# Mutations in a minibinder against a bacterial toxin 50 domain-containing protein

Target sequence: MAPGFPEALSARQSADEAIEAVQAADKAPDTTDATRGFFTPKIEEGKQGKHIPGHNNFMPGKSEFTHPDPQHLVDNFAGTGQPANNVPRGQPGFKERVDFGQIIGNYVDPSTGEKLPTTKGIIHYSKAGVHIVPARP

Starting binder, the initial parent sequence: MTLEEAKQKAIELYKAGEYAKLNEFLDEDRMIALAKAQGLYEYFESADQLIAAILEDEERRRQ

The predicted pose of the binder on its target:
Amino acid sequence: MAPGFPEALSARQSADEAIEAVQAADKAPDTTDATRGFFTPKIEEGKQGKHIPGHNNFMPGKSEFTHPDPQHLVDNFAGTGQPANNVPRGQPGFKERVDFGQIIGNYVDPSTGEKLPTTKGIIHYSKAGVHIVPARP
Amino acid sequence: MTLEEAKQKAIELYKAGEYAKLNEFLDEDRMIALAKAQGLYEYFESADQLIAAILEDEERRRQ
């Protein structure tokens, strides 16, 4: 999949202002060398940590990411999923559902709290990076 | 900002087709809180799904 460029890979910028300024750049032709680093966005540790049991940011009740290397999963699976919202690929805010083919954690039912092991997750793309939310198996 | 104000802003962004802004505004935490406030306890993968469900529910109630 040939994503546009998330302008938000500059982790220090205000997310909402930069998105609009570079919308046209996201439609630039995709070449392998110019875009290779762009297709390997970085895990945003703070957001990922909300889903990691034992992490300082962990929020009980959220789906639980238990795979040891979320960056590896992003490196191998980003761009391969089914769009999960109407944001165009390559723009901050894009989400895709991916089946990683291995257990990545537990889905937690928001109504009952029931936990189910899952191989599926939603990759969330933001200006500052990405994170994986385990999804309903 | 209140959950009602957040709902109205999210609906505005959705109807305007501003999906990138919508998904940045309704992050995971706000999405969960808004869904609960609307009595919608199903799993939503995105703000788009949630807002569409809210609008559908509101239209049904306006009979």
């Amino acid at each position: 999949m040939a994503p546009g460029f998330p302008e938000a890979l500059s982790a220090r910028q205000s997310a909402d202002e930069a998105i609009e300024a570079v919308q046209a750049a996201d439609k630039a032709p995709d070449t392998t060398d110019a875009t290779r680093g762009f297709f390997t966005p970085k895990i945003e540790e703070g957001k990922q940590g909300k889903h990691i049991p034992g992490h300082n940011n962990f929020m009980p009740g959220k789906s639980e990411f238990t795979h040891p290397d979320p960056q590896h999963l992003v490196d191998n699976f980003a761009g391969t999923g089914q769009p999960a919202n109407n944001v165009p690929r390559g723009q901050p805010g894009f989400k895709e559902r991916v089946d990683f083919g291995q257990i990545i954690g537990n889905y937690v039912d928001p109504s009952t709290g029931e936990k189910l092991p899952t191989t599926k997750g939603i990759i969330h793309y933001s200006k500052a990076g990405v994170h994986i939310v385990p999804a309903r198996p | 900002m209140t959950l009602e104000e957040a709902k109205q802003k999210a609906i505005e962004l959705y109807k305007a087709g501003e999906y990138a802004k919508l998904n940045e505004f309704l992050d995971e935490d706000r999405m969960i809180a808004l869904a609960k406030a609307q009595g919608l306890y199903e799993y939503f993968e995105s703000a788009d799904q949630l807002i569409a469900a809210i609008l559908e529910d509101e239209e049904r109630r306006r009979q």

All structures and effects on binding are computed estimates, not measurements.

## The target's Asn85–Val87 loop

In round 1, it would seem that glutamate in place of the binder's Asp48 leaves predicted affinity much higher. The starting design has no reliable docked arrangement, whereas Glu48, in helix 4, hydrogen-bonds to the target's Asn86, including its backbone. The extra methylene plausibly brings the carboxylate within reach. This variant becomes the parent sequence.

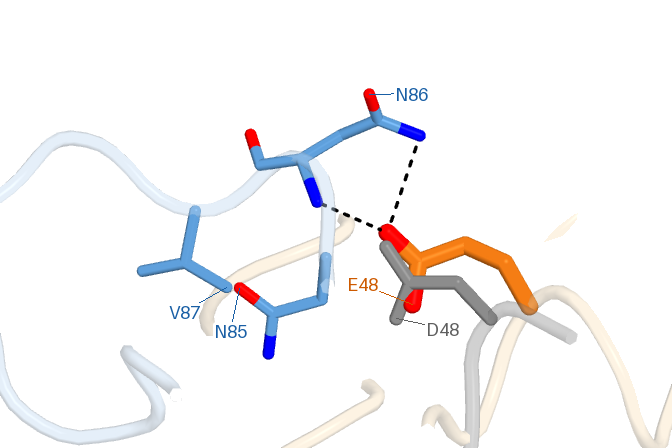
Glutamate (orange) in place of Asp48 (gray), with target residues Asn85, Asn86 and Val87 (blue). Dashes in these pictures mark polar contacts in a single prediction; a bond that most other predictions lack is treated as absent in the text.

In round 2, the predicted effect of glycine in place of Ala20 is unfavorable. Alanine, in helix 2, rests against the target's Val87, while glycine only grazes Val87 and Pro92, and the binder's Asn23 loses its packing on target Asn85. The methyl group probably supports both the fit and the helix. Ala20 stays.

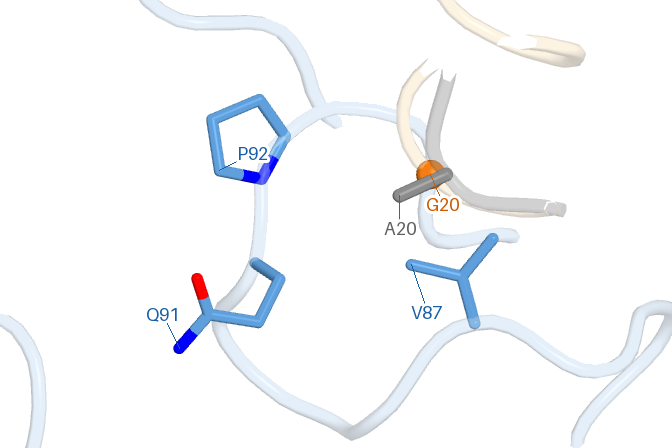
Glycine in place of Ala20, with target Val87, Gln91 and Pro92.

## Binder helices 3 and 4 and the loop between them

The round 3 variant, with proline in place of Ile32, is predicted to bind worse and is dropped. Isoleucine, in helix 3, brushes the target's Lys62, and proline makes no lasting contact. The binder's Glu28 gains a backbone hydrogen bond to Lys62 and packing on target His131, but these may not offset proline's strain on the helix.

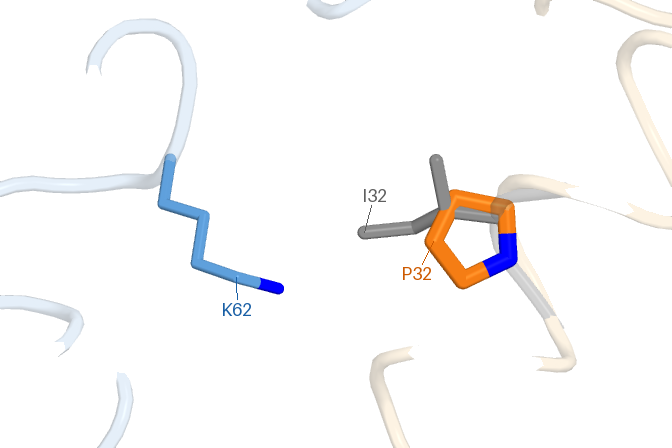
Proline in place of Ile32, with target Lys62.

When round 4 puts isoleucine in place of Glu42, predicted affinity falls sharply. Either side chain at this loop position only skims the target's Pro110, so the contacts do not explain the loss. Glu42 is retained.

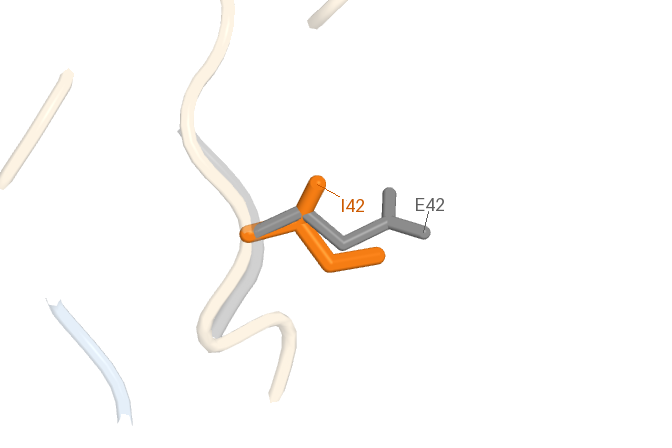
Isoleucine in place of Glu42, with no target residue close enough to be drawn.

Round 5 models valine in place of Ser46, which appears to impair binding severely. Serine lies against the target's Asn85, but with valine the complex has no dependable placement. A branched, nonpolar side chain may fit this part of the binder loop poorly, and serine remains.

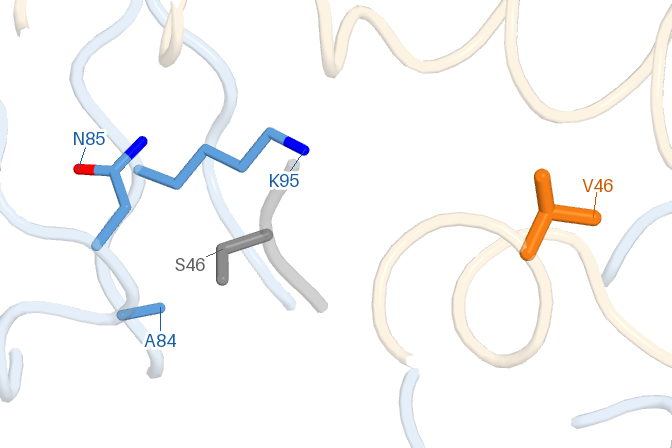
Valine in place of Ser46, laid onto the earlier design's pose, with target Ala84, Asn85 and Lys95.

In round 6, arginine in place of Glu48 greatly weakens predicted binding. Glutamate's hydrogen bonds to the target's Asn86 give way to an uncertain docking. Arginine is a donor rather than an acceptor and reverses the charge, either of which could be responsible. The parent sequence is unchanged.

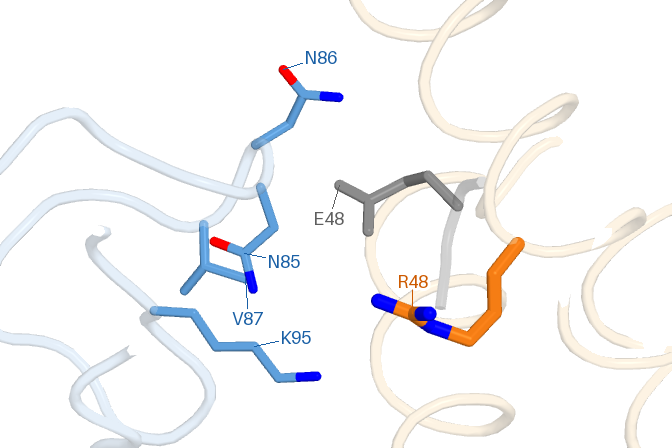
Arginine in place of Glu48, laid onto the earlier design's pose, with target Asn85, Asn86, Val87 and Lys95.

## The helical face of the binder

In round 7, methionine in place of Glu28 would seem to leave predicted affinity far lower. From helix 3, glutamate hydrogen-bonds to the target's His51 and His131 and forms a salt bridge with its Lys62. Methionine has no carboxylate to serve this polar cluster, which likely explains why the model cannot settle on a complex. Glu28 stays.

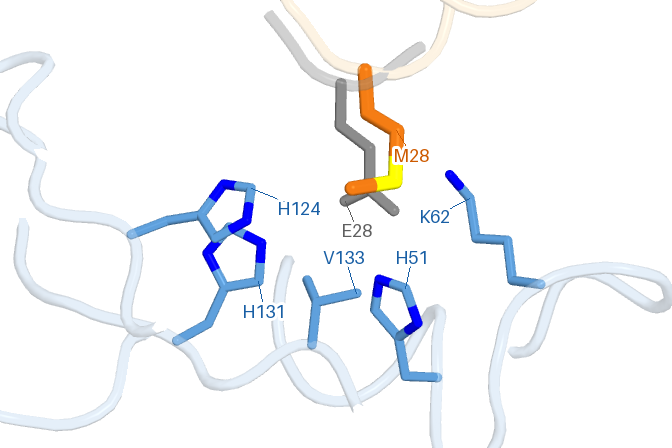
Methionine in place of Glu28, laid onto the earlier design's pose, with target His51, Lys62, His124, His131 and Val133.

In round 8, the computed effect of lysine in place of Glu48 is strongly unfavorable. As with arginine, no reliable arrangement replaces the one bonded to the target's Asn86. Together with the original aspartate, these results suggest that the site needs both an acidic group and glutamate's reach. The mutation is discarded.

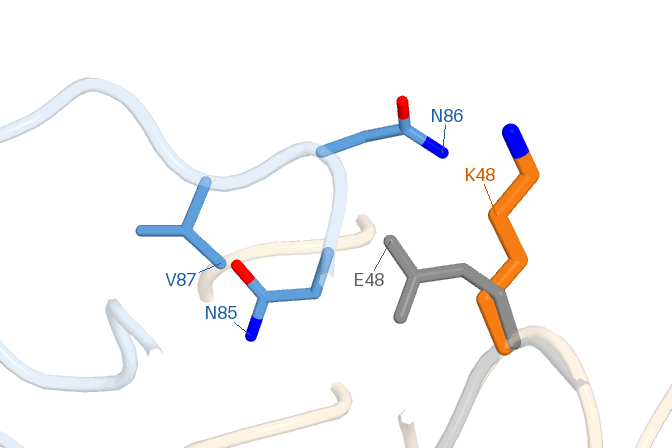
Lysine in place of Glu48, laid onto the earlier design's pose, with target Asn85, Asn86 and Val87.

The round 9 variant, with methionine in place of Glu24, is expected to bind much worse and is set aside. Glutamate, in helix 2, leans on the target's Pro92, while the variant cannot be docked with confidence. Methionine could in principle pack on proline too, so that contact alone does not account for the result.

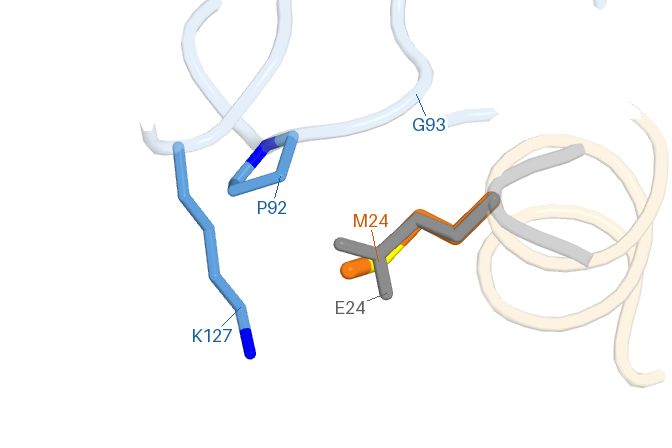
Methionine in place of Glu24, laid onto the earlier design's pose, with target Pro92, Gly93 and Lys127.

When round 10 introduces leucine in place of Met31, modelled affinity drops steeply. Methionine, in helix 3, just reaches the target's Lys95, and leucine has no persistent target contact. So small a difference hardly explains the loss, though branching might disturb the binder's own packing. Met31 is kept.

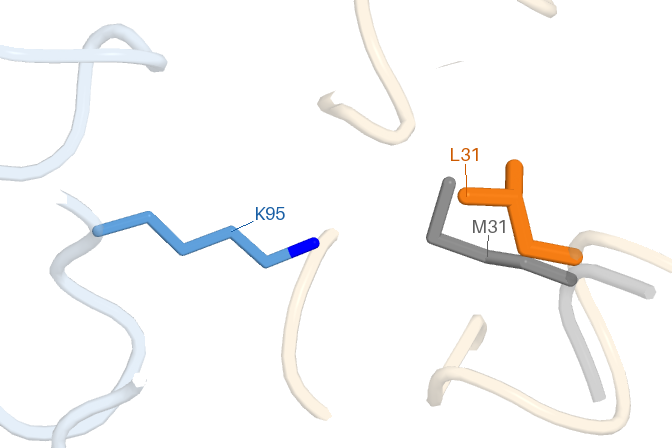
Leucine in place of Met31, with target Lys95.

## The binder loop and the target's strands

Modelled in round 11 is alanine in place of Glu45, and it appears to impair binding greatly. This loop glutamate forms a salt bridge with the target's Arg97, packs on Ile122 and hydrogen-bonds through its backbone to Lys95. Alanine removes both charge and length, presumably why the docking becomes uncertain. The parent sequence stands.

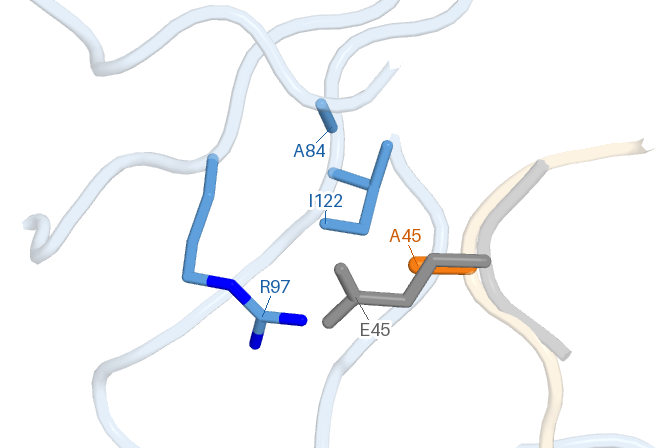
Alanine in place of Glu45, with target Ala84, Arg97 and Ile122.

In round 12, tyrosine in place of Glu45 markedly weakens predicted binding. Tyrosine hydrogen-bonds to the target's Arg97 and lies against both it and Ile122, but the salt bridge and the backbone bond to Lys95 disappear. A neutral ring seems a poor substitute for these, and glutamate is retained.

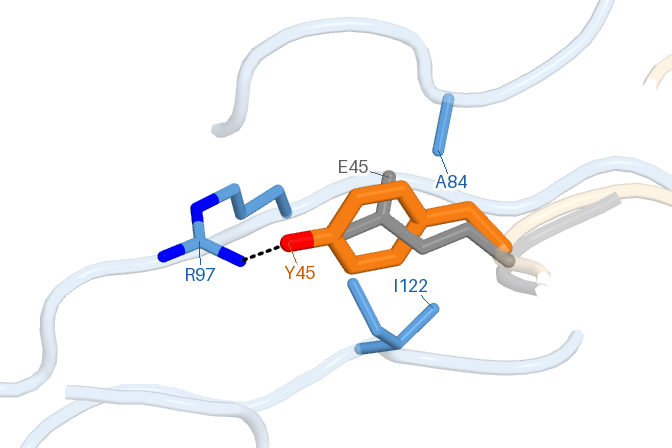
Tyrosine in place of Glu45, with target Ala84, Arg97 and Ile122.

In round 13, it would seem that phenylalanine in place of Tyr43 leaves predicted affinity higher. Tyrosine, in the same loop, packs against the target's Tyr107 and Pro110. Phenylalanine keeps these contacts and adds Ile122, Val133 and Ala135, suggesting that the ring settles further into this nonpolar patch without its hydroxyl. The variant, carrying Phe43 and Glu48, becomes the parent sequence.

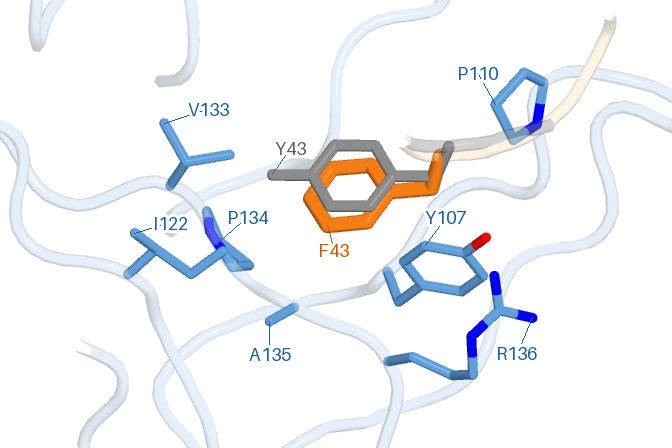
Phenylalanine in place of Tyr43, with target Tyr107, Pro110, Ile122, Val133, Pro134, Ala135 and Arg136.

In round 14, the predicted effect of aspartate in place of Glu45 is highly unfavorable. Aspartate preserves the salt bridge to the target's Arg97 and the packing on Ile122, but loses the backbone bond to Lys95, and the binder's Phe43 parts from target Ala135. Charge alone is apparently insufficient, perhaps because a shorter side chain displaces the loop. Glu45 stays.

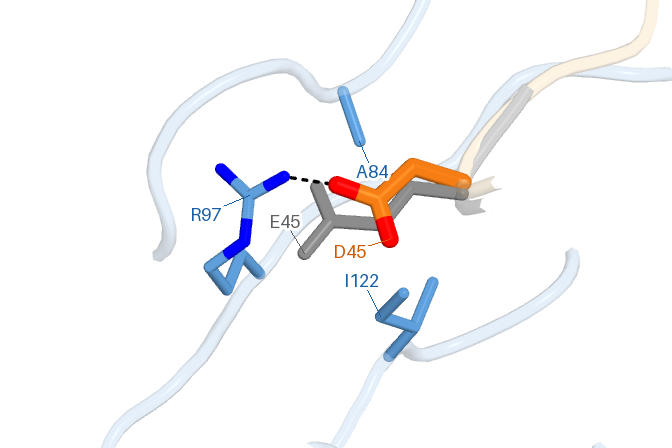
Aspartate in place of Glu45, with target Ala84, Arg97 and Ile122.

## Contacts around the target's Pro92, Asn86 and Lys62

The round 15 variant, with alanine in place of Glu24, is computed to bind far worse and is dropped. In this parent sequence, glutamate only lightly contacts the target's Pro92, Gly93 and Lys127, yet alanine, like methionine, leaves the complex poorly defined. Attraction to Lys127 could matter, although no salt bridge is seen.

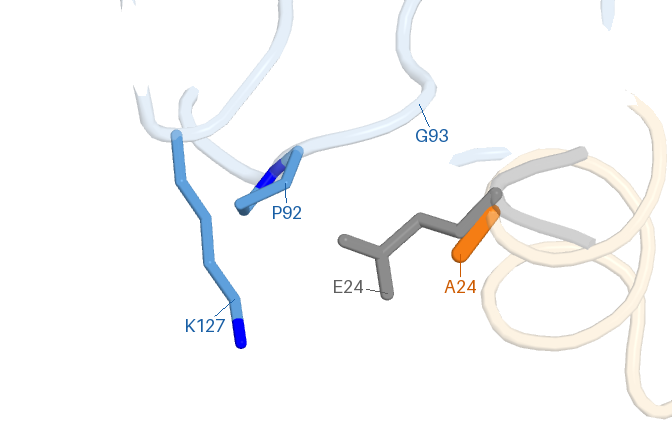
Alanine in place of Glu24, laid onto the earlier design's pose, with target Pro92, Gly93 and Lys127.

When round 16 puts serine in place of Tyr19, predicted affinity falls. Both residues pack from helix 2 against the target's Asn86, but with serine the binder's Glu48 loses a hydrogen bond to that asparagine. The aromatic ring may help hold these partners together, and it is kept.

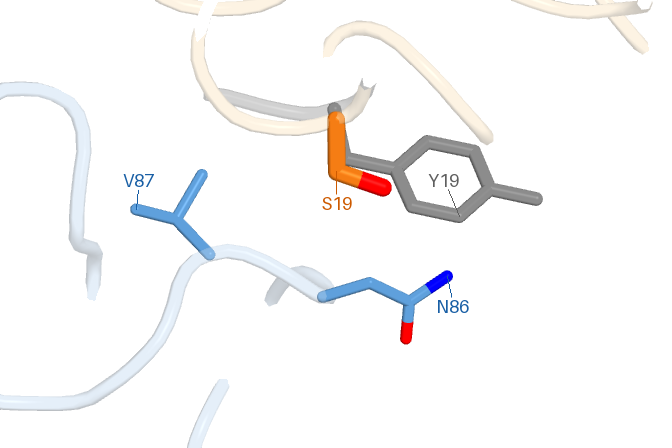
Serine in place of Tyr19, with target Asn86 and Val87.

Round 17 models arginine in place of Tyr19, which appears to impair binding heavily. Tyrosine's contact with the target's Asn86 is replaced by no trustworthy arrangement. Bulk alone thus seems inadequate, and a flexible cation might also divert the binder's Glu48. The mutation is not carried forward.

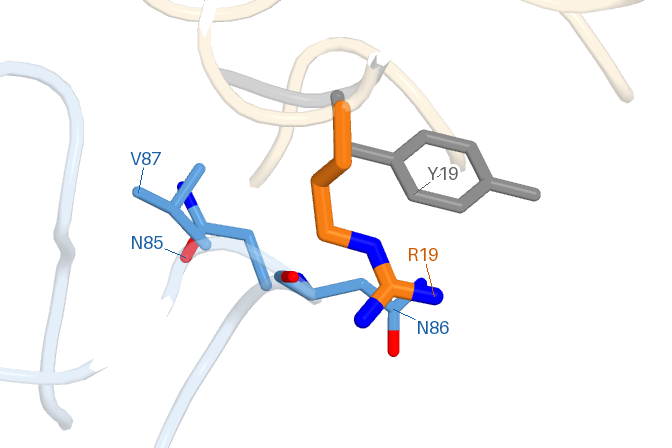
Arginine in place of Tyr19, laid onto the earlier design's pose, with target Asn85, Asn86 and Val87.

In round 18, asparagine in place of Ser46 weakens predicted binding. It maintains the packing on the target's Asn85 and adds a hydrogen bond to the backbone of Ala84, but the binder's Phe43 loses target Val133 and Ala135. Since valine also fares poorly, anything larger than serine may shift this loop. Ser46 remains.

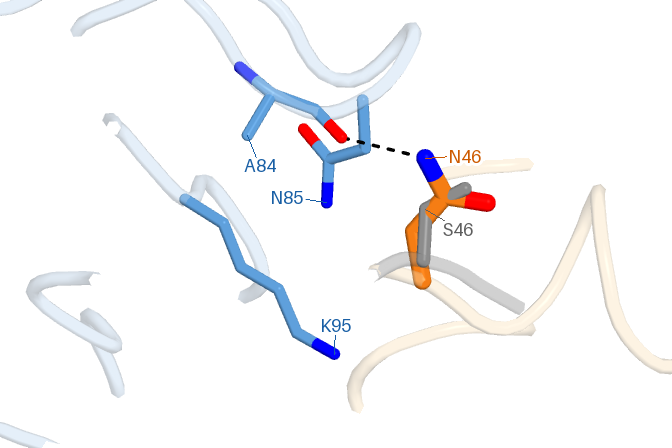
Asparagine in place of Ser46, with target Ala84, Asn85 and Lys95.

In round 19, glutamate in place of Ile32 would seem to leave predicted affinity higher. A glancing contact with the target's Lys62 becomes a salt bridge, from a residue that, unlike proline, suits a helix. This probably outweighs the lost packing of the binder's Phe43 on target Ala135. The mutation is retained.

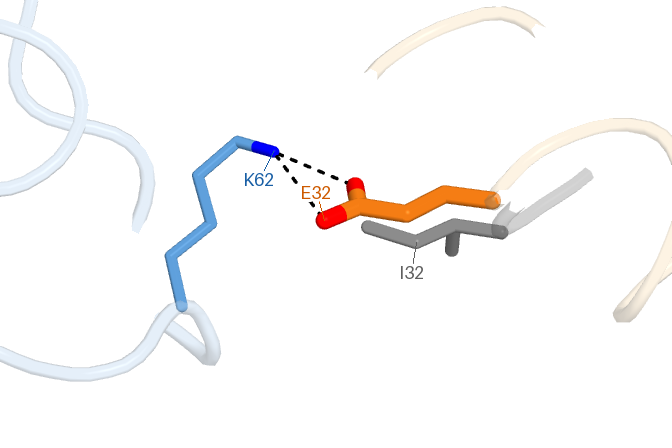
Glutamate in place of Ile32, with target Lys62.

## The interface as a whole

The best design carries Glu32, Phe43 and Glu48. It has a confidently modelled interface and is predicted to bind far better than the starting design.

Final sequence: MTLEEAKQKAIELYKAGEYAKLNEFLDEDRMEALAKAQGLYEFFESAEQLIAAILEDEERRRQ

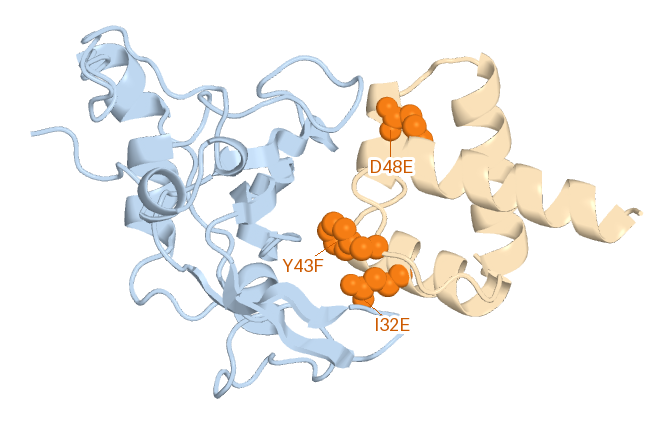
The whole final complex, with the target pale blue, the binder pale orange and the side chains that differ from the start as orange spheres.

The predictions favor acidic residues along binder helix 3. Glu28 engages the target's His51, His131 and Lys62, Glu32 also pairs with Lys62, and the unvaried Asp29 bridges to Lys50 and Lys62. Full-length glutamates are preferred at binder position 45, facing the target's Arg97, and position 48, facing its Asn86.

In the binder loop, the models favor phenylalanine at position 43, against the target's Tyr107, Pro110, Ile122 and Val133, and a small serine at position 46, beside its Asn85. In helix 2, they favor aromatic Tyr19 against target Asn86 and compact Ala20 against Val87. The binder's Asn23 and Tyr41, neither of them varied, hydrogen-bond to the target's Asn85 and the backbone of Ser111, respectively.

The predictions argue against cations at binder positions 19 and 48, aspartate at 45 or 48, neutral replacements for Glu28 or Glu45, larger residues at 46, glycine at 20 and proline at 32. They also favor leaving Glu24, Met31 and Glu42 intact, since even these lightly contacting positions prove sensitive in the models.